# Designing a minibinder for a helical face of a Peptoniphilus sigma factor

This site asks a binder to cover an oily surface while accommodating the polar and charged side chains beside it. Its helices present leucines, isoleucines and valines interspersed with glutamines and acidic residues. The target is a sigma-70 family RNA polymerase sigma factor from Peptoniphilus, possibly a single domain of it.

Target sequence: MVKKDLENIRADILNLKSMLRQLEWYQSIKYSVKSSTDFHAVRATGGKIYKDNIVEDIDELQYCISIRILKLLEKVNRAQIEIQKIGGIEACILERRYIEGMEWEEIGEELNYSISQVYKYHKNALKMIVKDSQ

Starting binder, 68 residues: MSEYKGLFDKPVRDYSSEELEAMIAQLQENRRRLDRSGIPEGSLIYQLRRLFSDVYISAARRELRRRA

Backbone model:
């Protein structure tokens, strides 16, 4: 379970970023309306691309984003607990890759390892995490 | 970890104004705790906790303004 969750964390972040861009787009439509204190003014603008339910769309999207953030936080916290159980340099590499989102080259630079050493420890770390996740 | 338990189990419009005010206050305190925690600002956990608080506070404040 944790290994699969590690592999999917990066995909989940990309999905969240897409939803945040969509929210920014909806909010930019709201800012093209002159009234800043009354959502009913959004309906008074009269543009064809303007919808009566834009406020409800923003609220629904914010709710969906909030739920996804909570689920991703739980997944990340569970992964960090399992990574901390294995310890050592293997845990450091997993944390940097999957929790901090670092690229392999950045990890090698920070830890003073060659790329092939980073890949070796990463492979060992994945084996260790499967063994500990009984 | 359970600091978010019991929050966001329904849309902001389904909470009372008193509940929304209390949730905003708790999320503001959670942000202060996060800033004092020593968790690096570049970490995913910091970014996700900060993002959650910011998104929800924005939504709750918008709903409170709508009710006013």

All structures and outcomes here are computational predictions, not measurements. The binder lays its second helix along the target, with its N-terminal loop alongside. Each design is made from, and compared with, the best one so far, called the parent. Substitutions are always in the binder.

## Helix 1 and the contact face of helix 2

N30L changes a helix 1 residue that has no steady contact with the target. The design is a poorer predicted binder. Leucine makes no steady contact either. Binder M1 gains packing on target E74, while binder Y4 loses target L70 and binder V55 loses target Q62 and I65. The effect is presumably indirect.

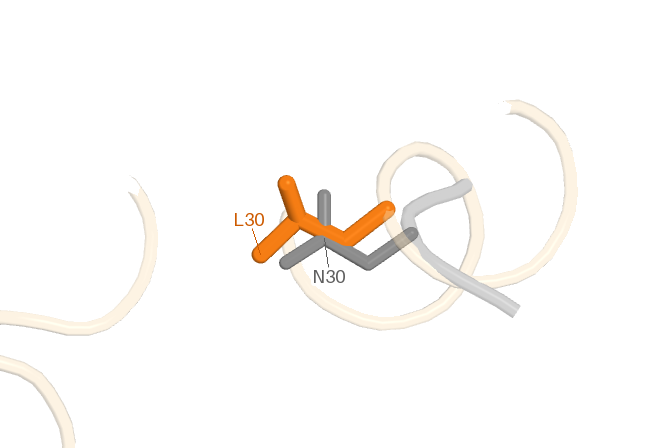
N30L has no target residue close enough to draw; close-ups show old side chains in gray, new ones in orange and target residues in blue. Throughout, dashed lines are the polar contacts of just the one model drawn; the text goes by what most predictions agree on, which may be fewer bonds.

L44E/V55L alters both ends of the nonpolar face of helix 2. L44 packs against target I13 and I99, with a backbone hydrogen bond to the latter, and V55 rests on target Q62 and I65. A poorer predicted binder results. The pose shifts: E44 forms a salt bridge with target K17, L55 meets target E24, and binder L48 and L51 lose target L73 and I69, respectively. The new contacts apparently do not repay the lost packing, though either substitution could be responsible.

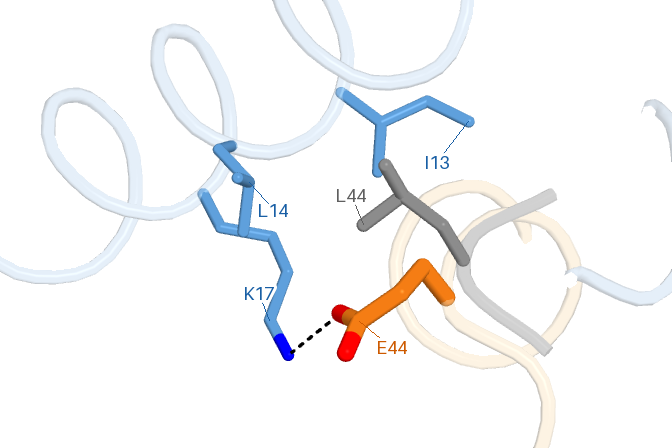
L44E near target I13, L14 and K17, with the old binder laid onto the new pose.

R62H replaces a helix 2 arginine that forms a salt bridge with target D59 and a hydrogen bond with target Q62. Predicted binding is about the same. Histidine hydrogen-bonds to target K30 instead, which may offset the loss, but the parent is kept.

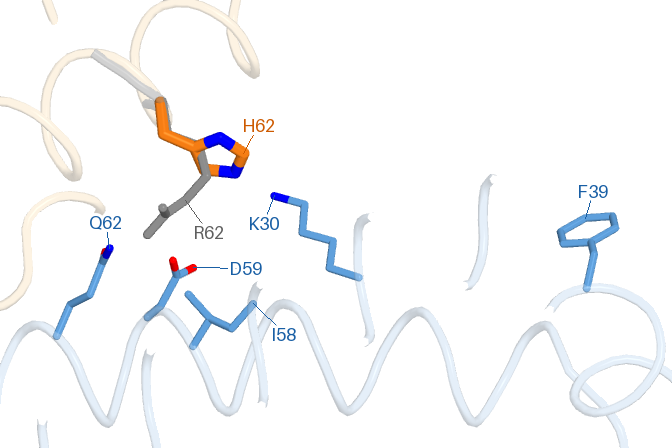
R62H among target K30, D59 and Q62.

V55I adds one carbon to the side chain lying against target Q62 and I65. This is a better predicted binder and becomes the parent. Isoleucine keeps the same partners, so it probably fills the space more fully while preserving valine's branching near the backbone.

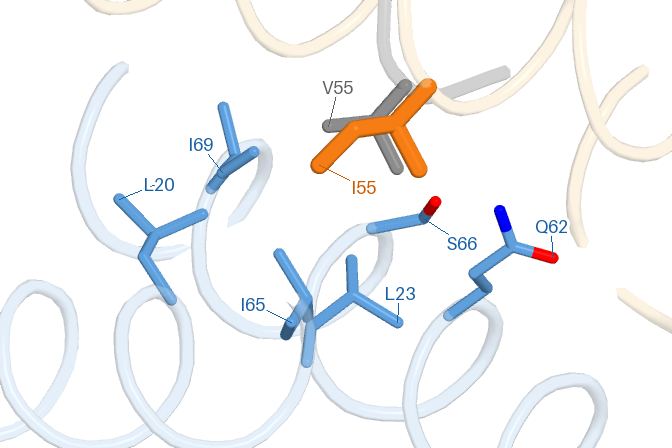
V55I surrounded by target L20, L23, Q62, I65 and I69.

## The N-terminal loop and the region around target Y63

P11K/S58N changes a loop proline that packs on target Y63 and a helix 2 serine that only grazes target Q62. The design is a comparable predicted binder and is set aside. K11 still packs on target Y63 and adds a salt bridge to target E60, while N58 has no steady partner. The extra charge pair brings no net gain in this combination.

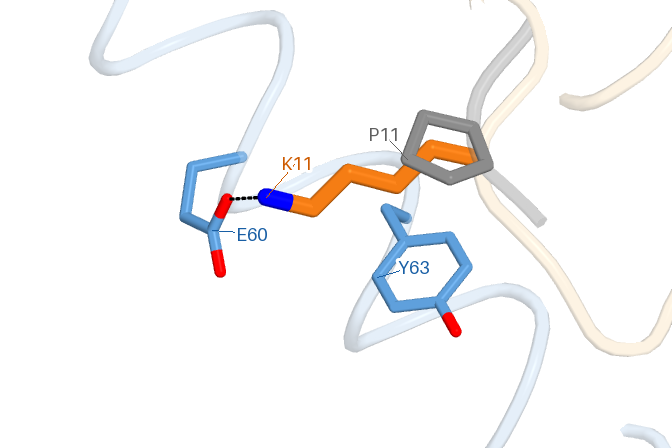
P11K beside target E60 and Y63.

K10A trims a loop lysine that has only slight contact with target Y63. The prediction hardly moves, and the parent stays. Alanine brushes the same tyrosine, suggesting that the long side chain contributes little. Binder R13 loses its salt bridge to target D59 without evident cost.

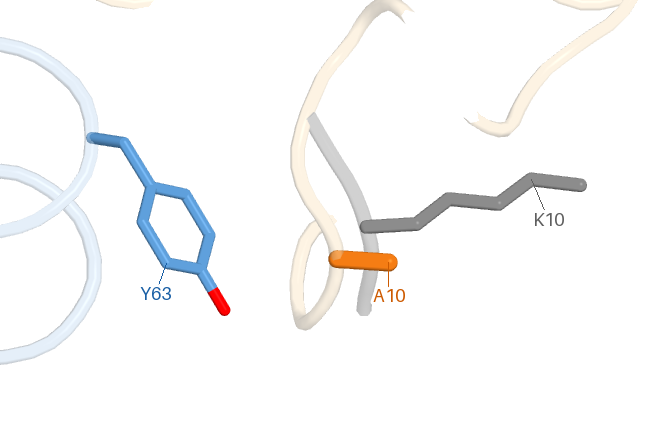
K10A near target Y63.

F8Q removes a loop aromatic ring that lightly touches target Y63, I67 and L70. It yields neither a better nor a poorer predicted binder and is not kept. Glutamine packs on target L70, so the ring seems dispensable.

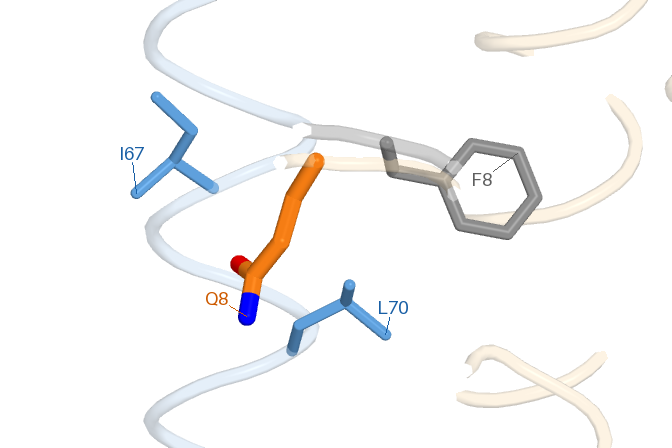
F8Q next to target I67 and L70.

## Helix 2 and its neighboring loops

R62H is now made on the parent carrying I55. Here the arginine bonds to target D59 and Q62, while lying near the like charge of target K30. The design is a poorer predicted binder. Histidine only skims target K30, V55 and D59, and binder R13 also loses its bridge to target D59. The hydrogen bond that histidine made in the earlier background is absent, which may explain the different outcome.

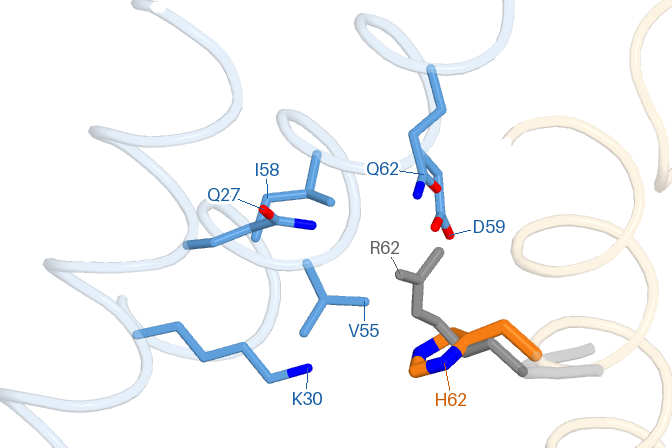
R62H with target K30, V55, D59 and Q62.

I45Q/F52Y adds polarity at two helix 2 positions. I45 packs on target V76 and I99, and F52 on target S66, I69 and L70. The pair makes a poorer predicted binder. Q45 keeps target V76 and hydrogen-bonds to target N77 and Q80, but gives up target I99. Y52 retains phenylalanine's partners. Burying its hydroxyl could be costly, although the two effects cannot be separated.

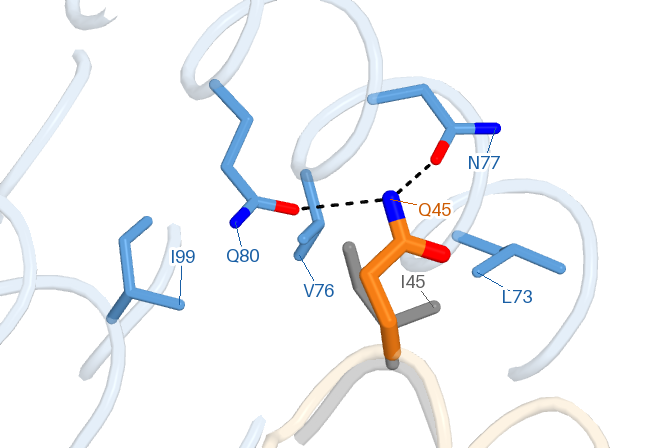
I45Q among target V76, N77, Q80 and I99.

P11V/F52Y changes the loop proline on target Y63 together with the phenylalanine on target S66, I69 and L70. This design is a much poorer predicted binder. It has no reliable modelled pose, so its contacts cannot be read. Tyrosine at 52 is common to this design and the previous one, which makes it a suspect, but it is never tested alone.

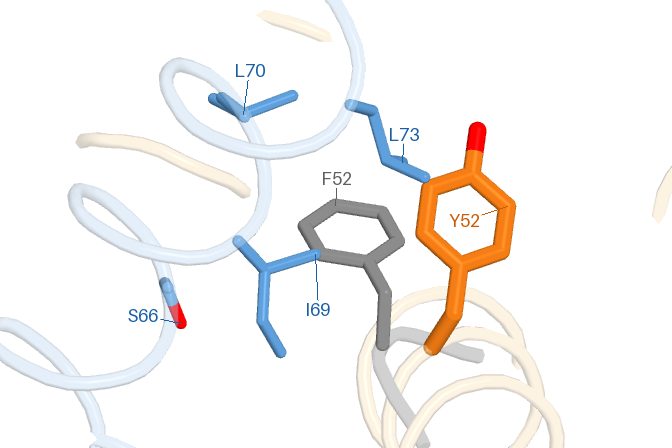
F52Y with target S66, I69, L70 and L73.

Y4L/G42F changes two loop residues: Y4 lies against target L70, and G42 scarcely reaches target E100. Predicted binding stays level, leaving the parent in place. L4 keeps target L70, F42 packs on target E100, and binder K5 gains a salt bridge to target E74 as binder R13 loses its own to target D59. These peripheral exchanges appear to add up to little.

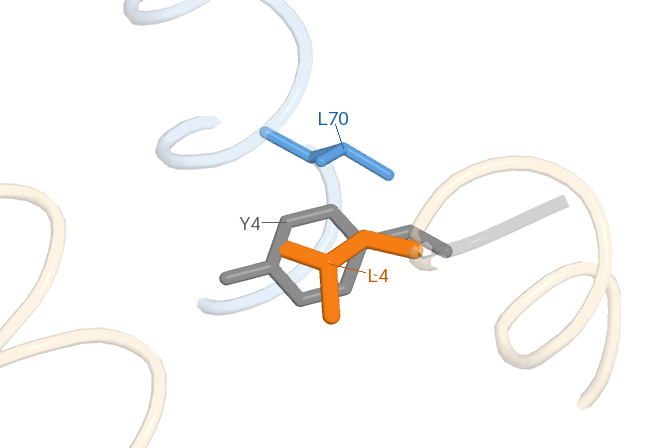
Y4L against target L70.

I55P puts proline in helix 2 where isoleucine packs on target Q62 and I65. The result is a far poorer predicted binder, with no dependable pose. Proline cannot donate a backbone hydrogen bond, so it likely distorts the helix as well as removing the isoleucine's packing.

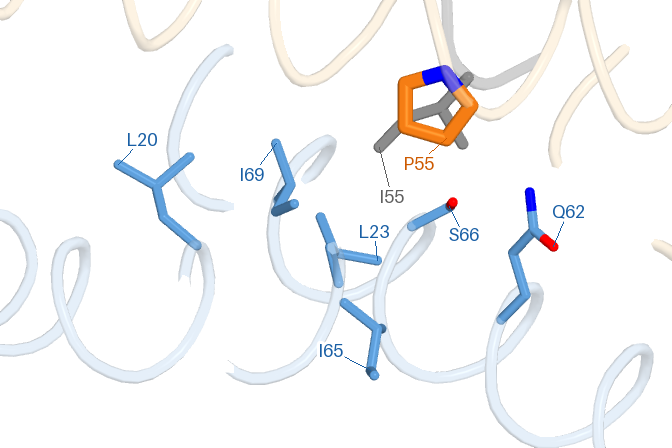
I55P amid target L20, L23, Q62, I65 and I69.

V12A/Y56R changes a loop valine with no steady target contact and a helix 2 tyrosine that just brushes target S66. The design is a better predicted binder, and both substitutions pass into the new parent. R56 packs on target S66, and A12 makes a backbone hydrogen bond to target D59. Binder R13 adds a backbone hydrogen bond to that aspartate and a salt bridge to target E60, while binder S58 hydrogen-bonds to target Q62. The loop seems to settle closer to the acidic patch, but neither substitution can be credited alone.

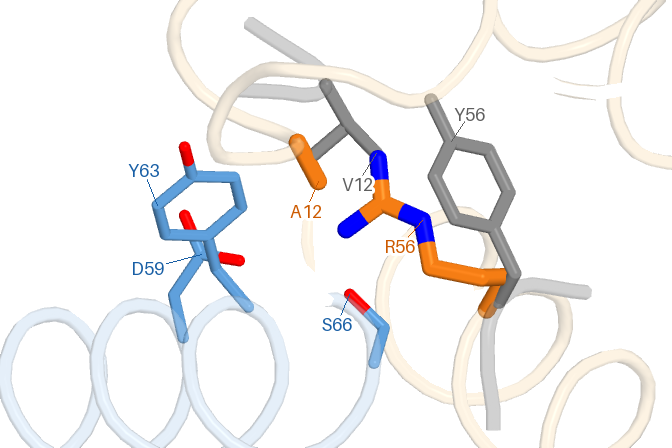
Y56R and V12A with target D59, Y63 and S66.

## The edge near target N77

Q28E/I45N combines a helix 1 position lacking steady target contact with an isoleucine that, in this parent, packs on target V76. It is an equivalent predicted binder and is not adopted. E28 also finds no steady partner, while N45 trades the packing for a hydrogen bond to target N77.

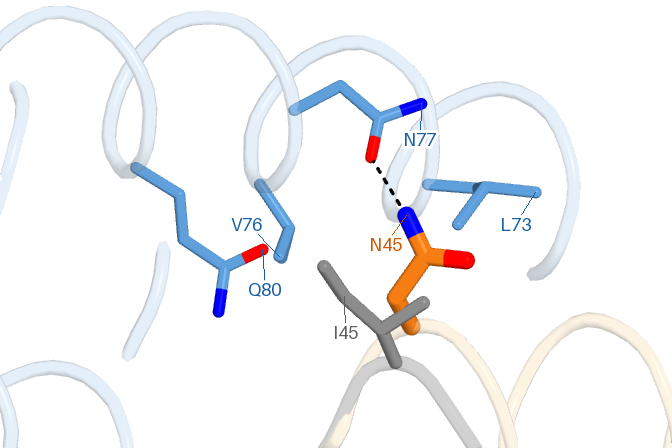
I45N, from the paired design, near target V76, N77 and Q80.

I45N alone replaces the same isoleucine on target V76. Again the prediction is essentially unchanged, and the parent stands. Asparagine bonds to target N77 as before. Position 45 apparently lies where nonpolar and polar surfaces meet and can use either.

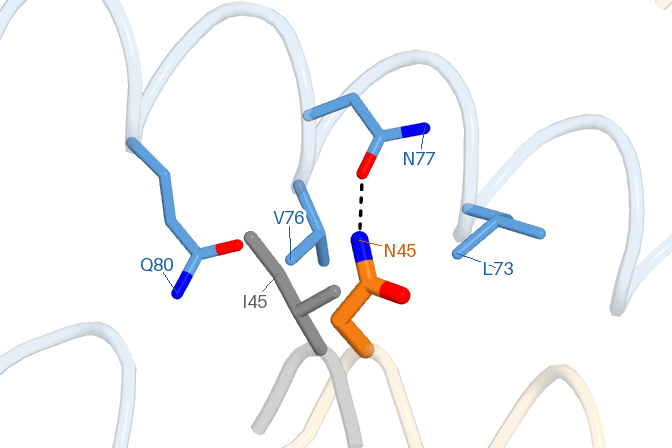
I45N alone, near target V76, N77 and Q80.

## The N-terminal loop and the nonpolar face of helix 2

F8Y adds a hydroxyl to a loop ring that now makes only glancing contact with target Y63 and I67. The design is a similar predicted binder and is left aside. Tyrosine touches them just as lightly, consistent with a permissive position. Binder R56 gains a hydrogen bond to target S66 without apparent benefit.

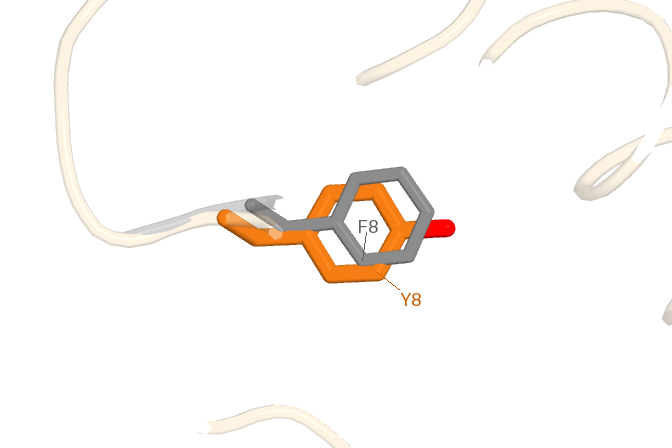
F8Y, with no target residue near enough to be drawn.

Y4L, this time alone, swaps the loop tyrosine resting on target L70. Predicted binding holds steady, so tyrosine is retained. Leucine covers the same residue, suggesting that an aliphatic side chain serves as well as a ring.

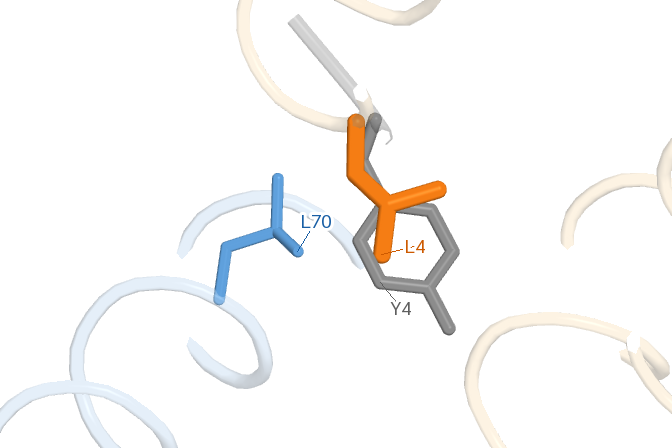
Y4L alone, beside target L70.

K5A/D9N removes two loop charges. K5 has no steady partner, and D9 makes a backbone hydrogen bond to target Y63. The design is no better or poorer as a predicted binder and is not carried forward. A5 has no steady contact and N9 keeps the hydrogen bond, plausibly because a backbone interaction does not need the side-chain charge.

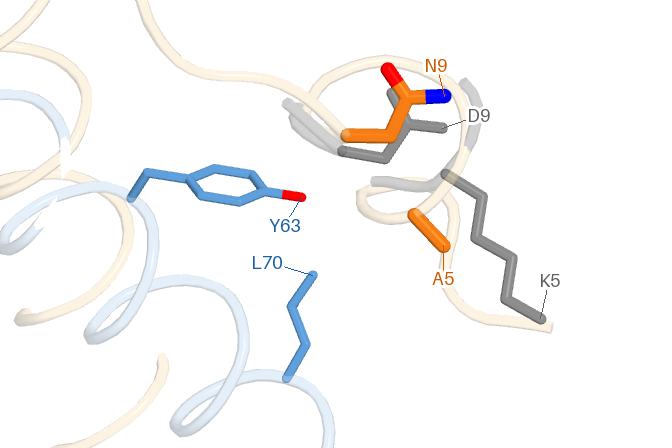
D9N and K5A with target Y63 and L70.

L44R/L51F enlarges two helix 2 leucines: L44 on target I13 and I99, and L51 on target L20 and I69. Together they give a poorer predicted binder. R44 keeps its packing partners and hydrogen-bonds to the backbone of target I99 and E100, but sits close to the positive target K17. F51 loses target I69, and the backbone bonds from binder A12 and R13 to target D59 disappear. Charge repulsion or an ill-fitting ring could each unsettle the pose.

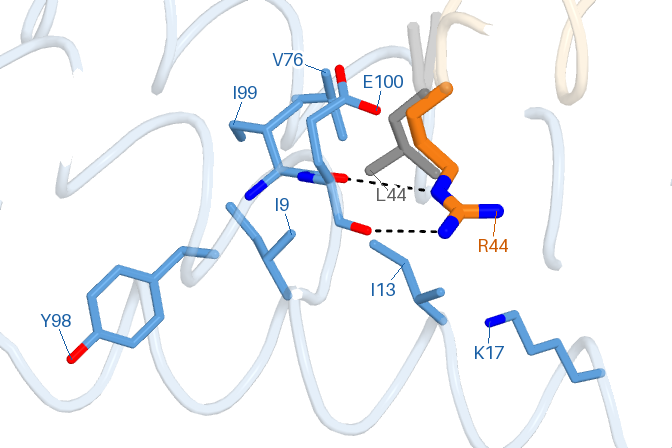
L44R among target I13, K17, I99 and E100.

## The resulting complex

The best design carries V12A/V55I/Y56R. It is a much better predicted binder than the start, and its interface is modelled with confidence.

Final sequence: MSEYKGLFDKPARDYSSEELEAMIAQLQENRRRLDRSGIPEGSLIYQLRRLFSDIRISAARRELRRRA

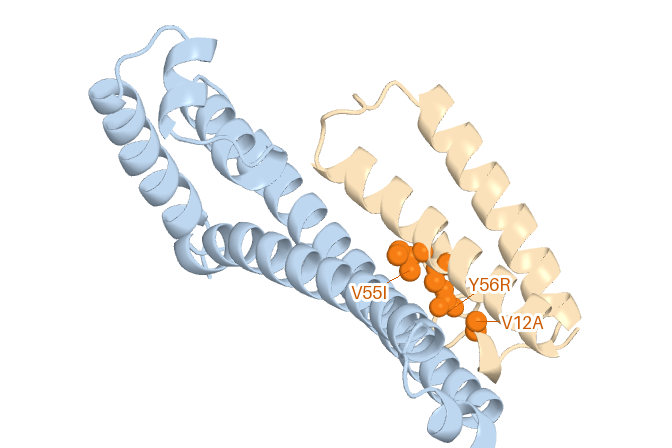
The whole final complex, with the target in pale blue, the binder in pale orange and side chains that differ from the start as orange spheres.

## What this target wants

The predictions favor a continuous nonpolar face on an unbroken helix 2. Binder L44 covers target I13 and I99, L48 covers target I69, L72 and L73, L51 covers target L20 and I69, and F52 covers target S66, I69 and L70. At binder position 55, against target Q62, isoleucine is preferred to valine.

At the polar end, they favor a loop whose backbone reaches target D59 and Y63, with binder R13 pairing with target D59 and E60. Binder A12 and R56 are supported as a pair, and arginine is the safer choice at 62. Binder positions 4, 8 and 10 tolerate the alternatives tried, and 45 accepts isoleucine or asparagine. Extra peripheral salt bridges or hydrogen bonds do not reliably help.

The predictions argue against proline at binder position 55 and leucine at 30, even though the latter makes no steady target contact. A charge at 44, leucine at 55, phenylalanine at 51 and tyrosine at 52 also deserve caution, with the caveat that each appears only alongside another substitution.